# A minibinder against a TonB C-terminal domain-containing protein

## The starting design

The target is a TonB C-terminal domain-containing protein from Adhaeribacter arboris, and the sequence shown may be one domain of it. Nothing here is measured: structures and effects on binding are all computational predictions.

Target sequence: MKKILVVFVFNLICPFAFSQNSVLENDSTQMRVEEKMEKQPEFKGGINELSKFIKNNTIYPKQALADNISGLVVVKFVVRKDGNLSNIEVAKSLRPDLDQEAIRIVTLSNNLWSPATKNGNKVSANYYLPITFFTSKAAEKKYYKAKQ

Starting binder: MSEKEEYIKEADELYEQLIEQSDDEIEKALLREDKEAIKENIRKIDEPSEGEKEFIEKELPLLKKAIKKEISLDILPLLIGKAFNEFMASESQ

Here is the predicted structure of the unmutated complex.
Amino acid sequence: MKKILVVFVFNLICPFAFSQNSVLENDSTQMRVEEKMEKQPEFKGGINELSKFIKNNTIYPKQALADNISGLVVVKFVVRKDGNLSNIEVAKSLRPDLDQEAIRIVTLSNNLWSPATKNGNKVSANYYLPITFFTSKAAEKKYYKAKQ
Amino acid sequence: MSEKEEYIKEADELYEQLIEQSDDEIEKALLREDKEAIKENIRKIDEPSEGEKEFIEKELPLLKKAIKKEISLDILPLLIGKAFNEFMASESQ
């Protein structure tokens, strides 16, 4: 039986959202010091462990499952210098029940993040985490068919 | 052909390859939605900054890795998200 993969709907907050901001105000001054590489926050154990964490902790909301709603929620939060999370909020909404589940998953990940670094020092930084919700009645049919 | 049109063409081709590899009609439909979404997002960029170009140029190779099965479709959105966070960090500086 072929394993059914969860396909994500890629609709991240796109660069076009930056065209609304005063991008020009900061770009020339700060760009000249880019030699000291910032390291963004990382989930402990890397992307594979993050994927497993999300998969193992996702509880598909009953109404969203009944409505066959699939899609993407992006959660924005701060990874503090000590690895604790703060300011957890939805950056890209799908619907209230899925939004709440995405927030719950991020909240559960508290203390599982390594903080950002700048010039070798730990710093607090924002992170945008895409959480994909997928429902497939065809996938369920394939699973039960293979068991028979 | 502009850089935007080149990015759109490459995204289209890579997504078509992912769609062709799939044997699940729901998976294909979601991949088609992703394809149109990324193309539309690129079209909305008037003149891409160097950071925007870097983000697109990180995203497209990740699709190639997925086609080669070097990464799974489960991991792909998180890797694209990682590239997005790198872009956001560079824009903040």
């Amino acid at each position: 039986m072929k394993k059914i993969l969860v396909v994500f709907v890629f609709n991240l907050i796109c660069p076009f959202a930056f065209s609304q901001n005063s991008v020009l105000e900061n770009d020339s001054t700060q760009m000249r010091v880019e030699e000291k590489m910032e390291k963004q926050p990382e989930f402990k154990g890397g992307i594979n462990e993050l994927s497993k964490f999300i998969k193992n902790n996702t509880i598909y909301p009953k109404q969203a499952l009944a409505d066959n709603i699939s899609g993407l929620v992006v959660v924005k939060f701060v990874v503090r210098k000590d690895g604790n999370l703060s300011n957890i909020e939805v950056a890209k909404s799908l619907r209230p029940d899925l939004d709440q589940e995405a927030i719950r998953i991020v909240t559960l990940s508290n203390n599982l993040w390594s903080p950002a670094t700048k010039n070798g020092n730990k710093v607090s930084a924002n992170y945008y985490l895409p959480i994909t919700f997928f429902t497939s009645k065809a996938a369920e049919k394939k699973y039960y068919k293979a068991k028979q | 052909m502009s850089e935007k049109e080149e990015y759109i063409k490459e995204a289209d081709e890579l997504y078509e390859q992912l769609i062709e590899q799939s044997d699940d009609e729901i998976e294909k439909a979601l991949l088609r939605e992703d394809k149109e979404a990324i193309k539309e997002n690129i079209r909305k960029i008037d003149e891409p900054s160097e950071g925007e170009k870097e983000f697109i140029e990180k995203e497209l190779p990740l699709l190639k890795k997925a086609i080669k099965k070097e990464i799974s479709l489960d991991i792909l959105p998180l890797l694209i998200g990682k590239a997005f966070n790198e872009f956001m960090a560079s824009e903040s500086q």

The binder leans mainly on its helix 4. There, L78 sits against target I47, L50, S51 and I54, while N85 hydrogen-bonds to the backbone of target Y128. Just before this helix, binder D74 forms a salt bridge with target K55. Helices 2, 3 and 4 share the target's largely hydrophobic N-terminal loop, and helix 2 also reaches target F134. This design is the first lead, and each round changes the current lead and is compared with it.

## Helix 4 and its surroundings

Round 1 makes L79F and Q93M. Binder L79 rests on target I47, and Q93, at the binder's tip, hydrogen-bonds to target E38. Predicted affinity holds level, so the lead stands. In a shifted pose, F79 still meets target I47, while M93 finds no lasting partner. The terminal hydrogen bond seems dispensable.

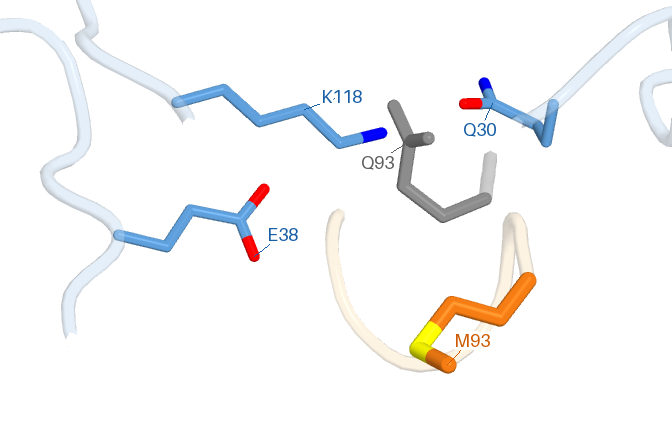
Q93M near target Q30, E38 and K118, with the old side chain in gray, the new one in orange and target residues in blue. The close-ups each come from a single predicted structure, whose polar contacts are dashed; the discussion ignores those that don't recur across predictions.

Round 2 pairs L31K with P77I. Binder L31 has no regular target contact, and P77, early in helix 4, lies against target F8. Predicted affinity falls sharply, and the pair is dropped. The binder docks differently, with I77 against target I13, P130 and T132 and K31 still free of the target. Proline may shape the start of the helix, though a charge at 31 could also disturb the binder.

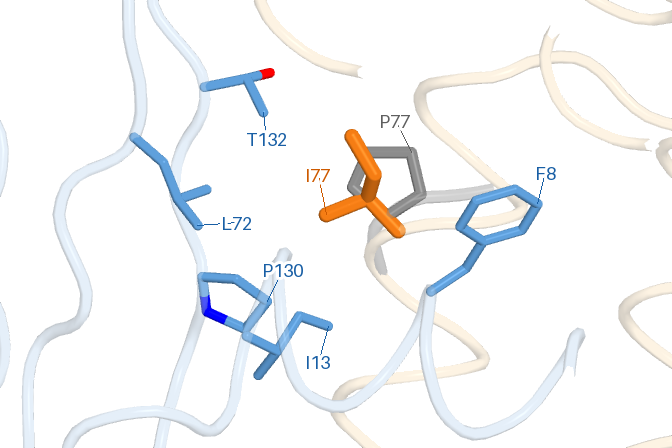
P77I with target F8, I13, L72, P130 and T132.

In round 3 the changes are E27I and I75F. Binder E27 holds nothing steadily, while I75 touches target I47. The predicted affinity falls, and neither is kept. F75 spreads over target I47, N48 and S51, and I27 grazes the region around target F134. The binder moves, and its K82 loses target I47, so the larger ring may unsettle the neighbouring packing.

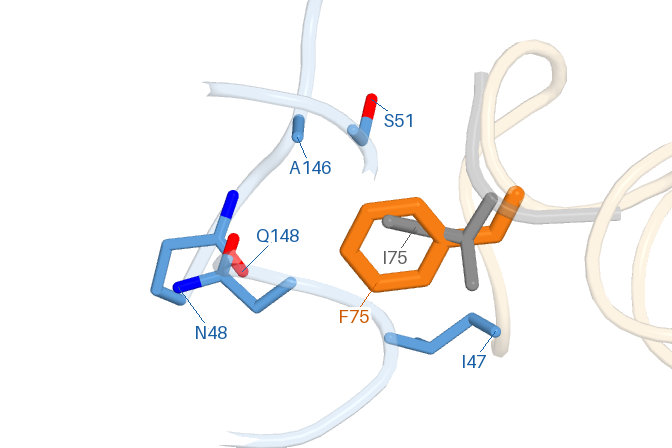
I75F beside target I47, N48 and S51.

Round 4 brings E52K and F84L. Binder E52 brushes target P15 and F16, and F84 nestles among target L12, I13 and Y128. Again predicted affinity falls, leaving the lead in place. K52 now meets target F18 and N21, and L84 moves to target F16 and A17. Binder L30 also loses target F134. Either change could drive this apparently poorer arrangement.

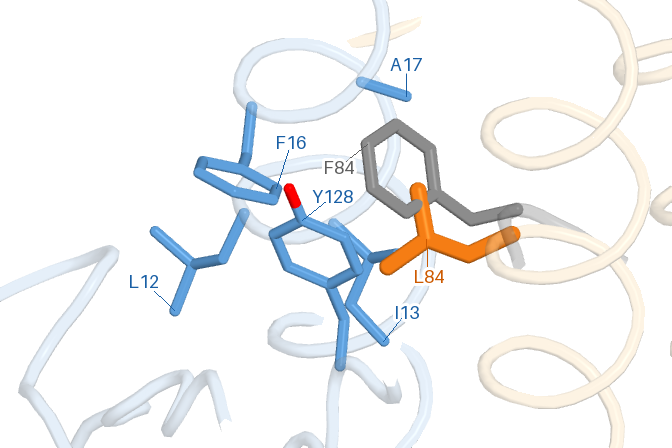
F84L with target L12, I13, F16, A17 and Y128.

## The target's N-terminal loop and the helix 4 face

Round 5 combines F55L in helix 3, where the ring touches target P15, with I80M in helix 4, where isoleucine touches target L12. Predicted affinity rises, and this variant becomes the current lead. L55 lies against target I13 and M80 against target V9 in an adjusted pose, although binder E86 and Q93 lose contacts with target Q40 and E38. These more flexible hydrophobic side chains may accommodate the loop better, but their contributions cannot be separated.

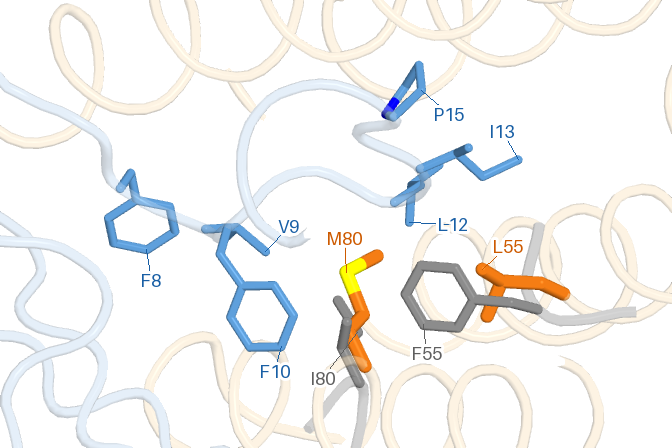
I80M and F55L with target F8, V9, F10, L12, I13 and P15.

Round 6 tries K44A and L79A. Binder K44 has no stable partner on the target, and L79 rests on target I47. No real change in predicted affinity follows, and the lead stays. A44 is likewise unengaged, and A79 only skims target I47. With both phenylalanine and alanine tolerated, position 79 looks peripheral.

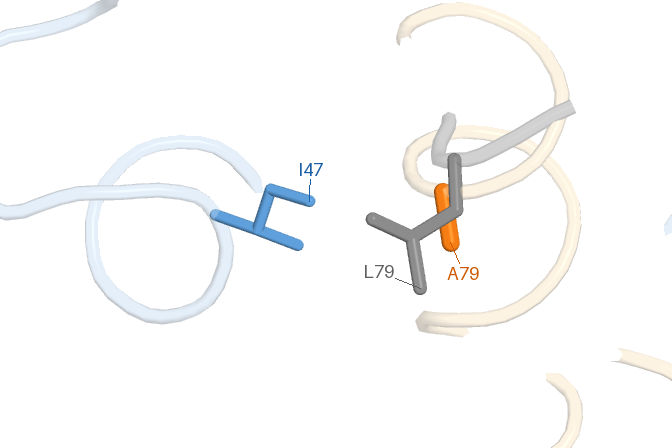
L79A next to target I47.

Round 7 introduces E59Q and A89S. In the current lead, E59 lacks a consistent contact, and A89 lightly touches target E38 and Q40. Predicted affinity is about the same, so neither carries forward. Q59 brushes target N11 and L12, and S89 hydrogen-bonds to target E38 and Q40. Such bonds may do little more than replace bonds to water.

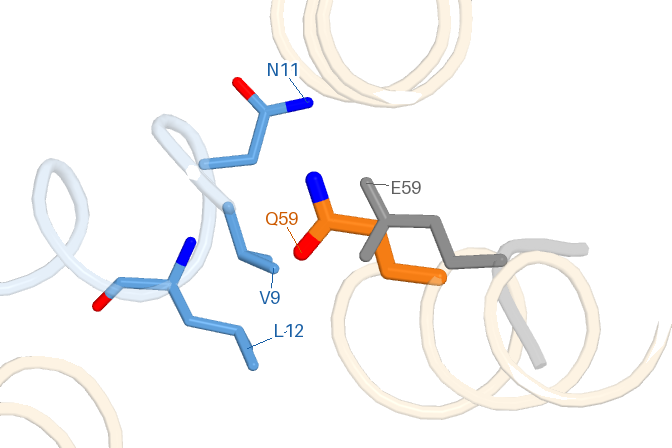
E59Q near target V9, N11 and L12.

Round 8 makes L73Y and G81R. Binder L73, in the loop before helix 4, contacts target F8, and G81 just reaches target F10 and P130. There is a steep fall in predicted affinity, and the pair is discarded. The variant has no reliably modelled placement, so its contacts are unknown. Arginine could be too large and too charged for the space at 81, though the tyrosine may share the blame.

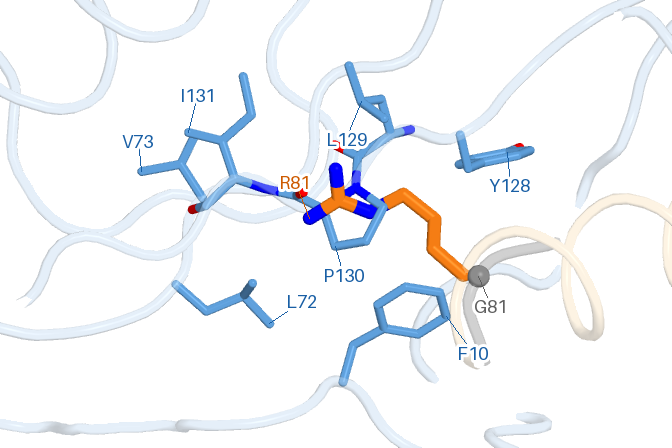
G81R, laid onto the lead's pose, with target F10, Y128, L129 and P130.

## The margins of the interface

Round 9 pairs Y15K with S90V. Binder Y15, in helix 1, grazes target V9, while S90 has no persistent contact. Predicted affinity falls, and the lead is retained. The binder resettles with K15 off the target and V90 faintly touching target L24. These small differences do not explain the loss.

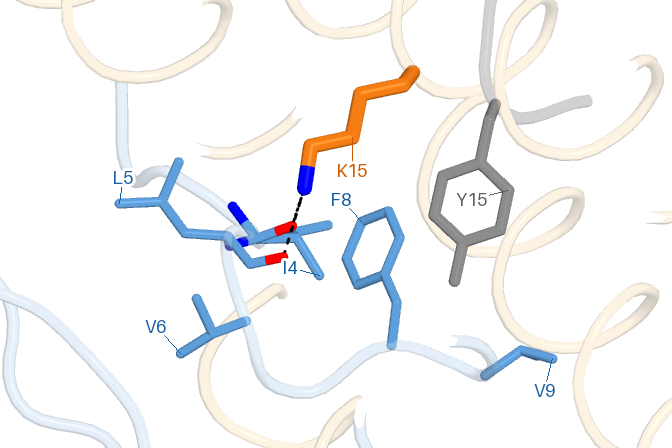
Y15K near target I4, L5, V6, F8 and V9.

Round 10 makes E33P in helix 2 and E59D in helix 3, neither at a residue in steady touch with the target. With these, predicted affinity falls, and both are set aside. The pose moves, but neither new residue gains a partner. Proline interrupts helical hydrogen bonding and aspartate favors helices less than glutamate, so the cost may lie within the binder.

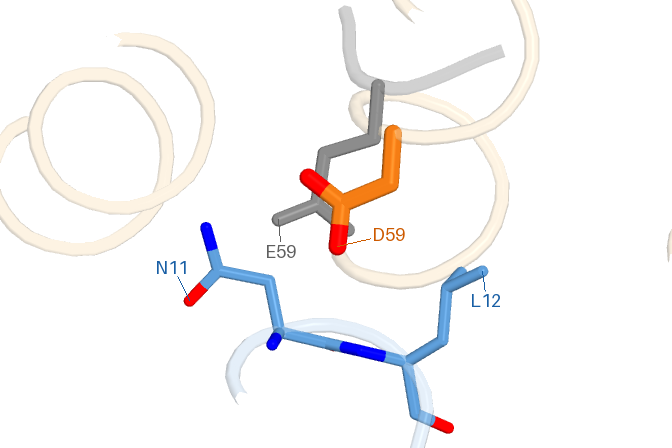
E59D near target N11 and L12.

In round 11, E27A accompanies F84H. Binder E27 is unengaged, and F84 lies against target F10 and Y128. Predicted affinity is essentially unchanged, as is the choice of lead. In a displaced pose, A27 brushes target F134 and H84 only skims target L12. The phenylalanine's packing appears less essential than its contacts suggest.

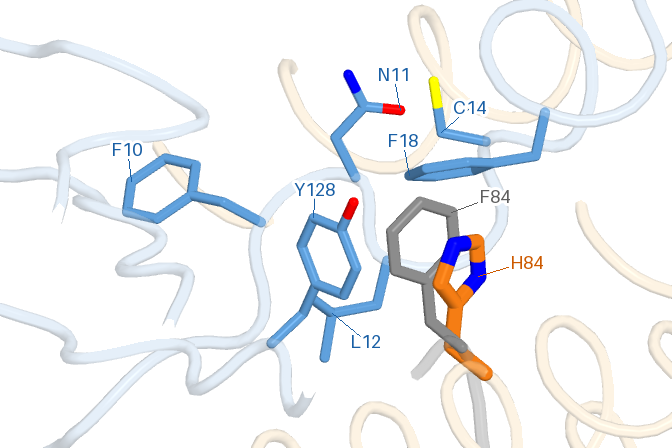
F84H with target F10, L12, F18 and Y128.

Round 12 tries D24G and D34N. Binder D24 lightly meets target S136, and D34 contacts target V9. Predicted affinity stays put, and the lead continues. The binder repositions, with G24 clear of the target and N34 grazing target N11 and L12. Neither negative charge seems necessary.

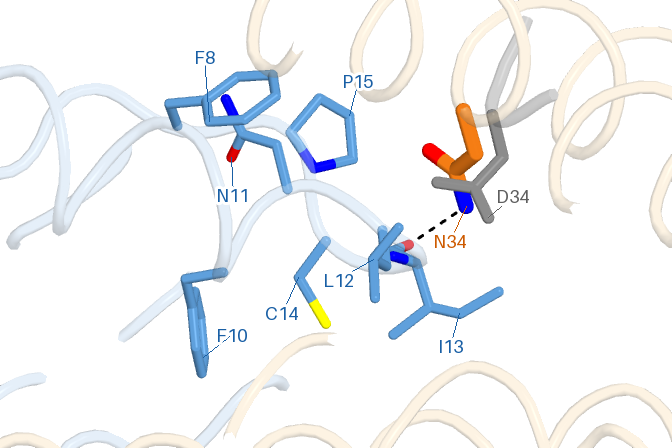
D34N along the target loop, including F8, F10, N11 and L12.

## The patch around target I47

Round 13 makes L78M and F84M. Binder L78 fits against target I47, L50, S51 and P130, and F84 against target F10 and Y128. Predicted affinity falls a long way, and the variant is dropped. M78 keeps much the same neighbours, trading target S51 for I54, while M84 retains only target Y128. Methionine may reach this patch without filling it as leucine does.

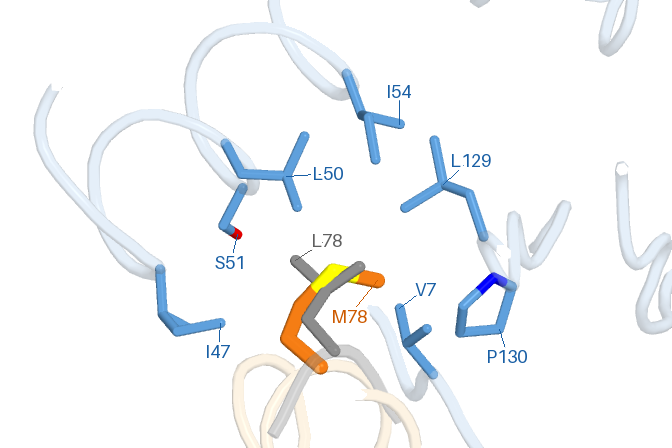
L78M among target I47, L50, S51, I54 and P130.

Round 14 starts from those same contacts with L78I and F84H. The fall in predicted affinity is again large, so the lead holds. The pose alters: I78 loses target P130, H84 meets target L12 and I13, and binder I75 leaves target I47. Since F84H was tolerated in round 11, albeit with E27A, L78I is the likelier cause. Isoleucine branches closer to the backbone, which may spoil the fit.

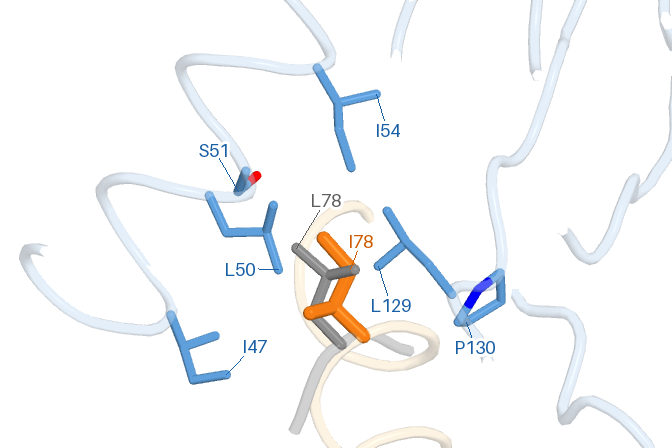
L78I among target I47, L50, S51, I54 and P130.

## The edge near target F134

Round 15 combines I26T and S49T. Binder I26, in helix 2, loosely touches target N68, S70, T135 and S136, while S49 sits in a loop without regular target contact. Predicted affinity rises, making this the current lead. With some movement of the binder, T26 settles against target F134, and T49 remains unengaged. Threonine may suit this mixed edge by offering both a methyl and a hydroxyl, though an indirect effect of S49T is possible.

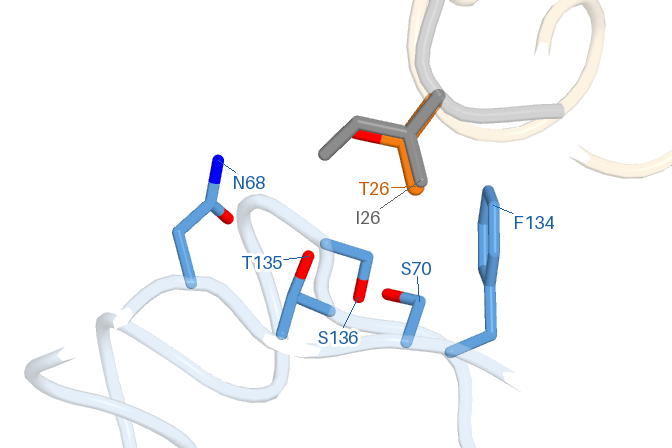
I26T with target N68, S70, F134, T135 and S136.

## What the target wants

The best design is the round 15 variant, carrying I26T, S49T, F55L and I80M. Its interface is confidently modelled, and its predicted affinity exceeds that of the start.

Final binder: MSEKEEYIKEADELYEQLIEQSDDETEKALLREDKEAIKENIRKIDEPTEGEKELIEKELPLLKKAIKKEISLDILPLLMGKAFNEFMASESQ

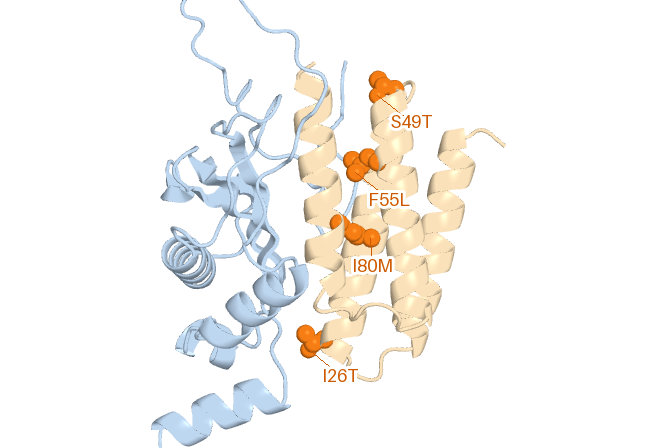
The final complex, with the target in pale blue, the binder in pale orange and side chains that differ from the start as orange spheres.

The predictions favor leucine at binder position 78, against target I47, L50 and S51, supported by I75 and K82. Two polar anchors persist, though neither was varied: binder D74 pairs with target K55, and binder N85 bonds to the backbone of target Y128.

The target's N-terminal loop meets hydrophobic binder residues I38, L76 and P77, with backbone hydrogen bonds from D34 and N41. L55 and M80 are favored as a pair, though neither is among the final design's main contacts. At target F134, binder T26 joins D24 and L30, and T26 is favored together with T49. Binder positions 79 and 84 allow some latitude, and extra hydrogen bonds near the binder's tail bring no predicted gain.

The predictions argue against replacing binder L78 or P77, adding bulk at 75 or 81, and putting proline within helix 2. Each warning comes from paired changes, and the case for keeping L78 is the strongest.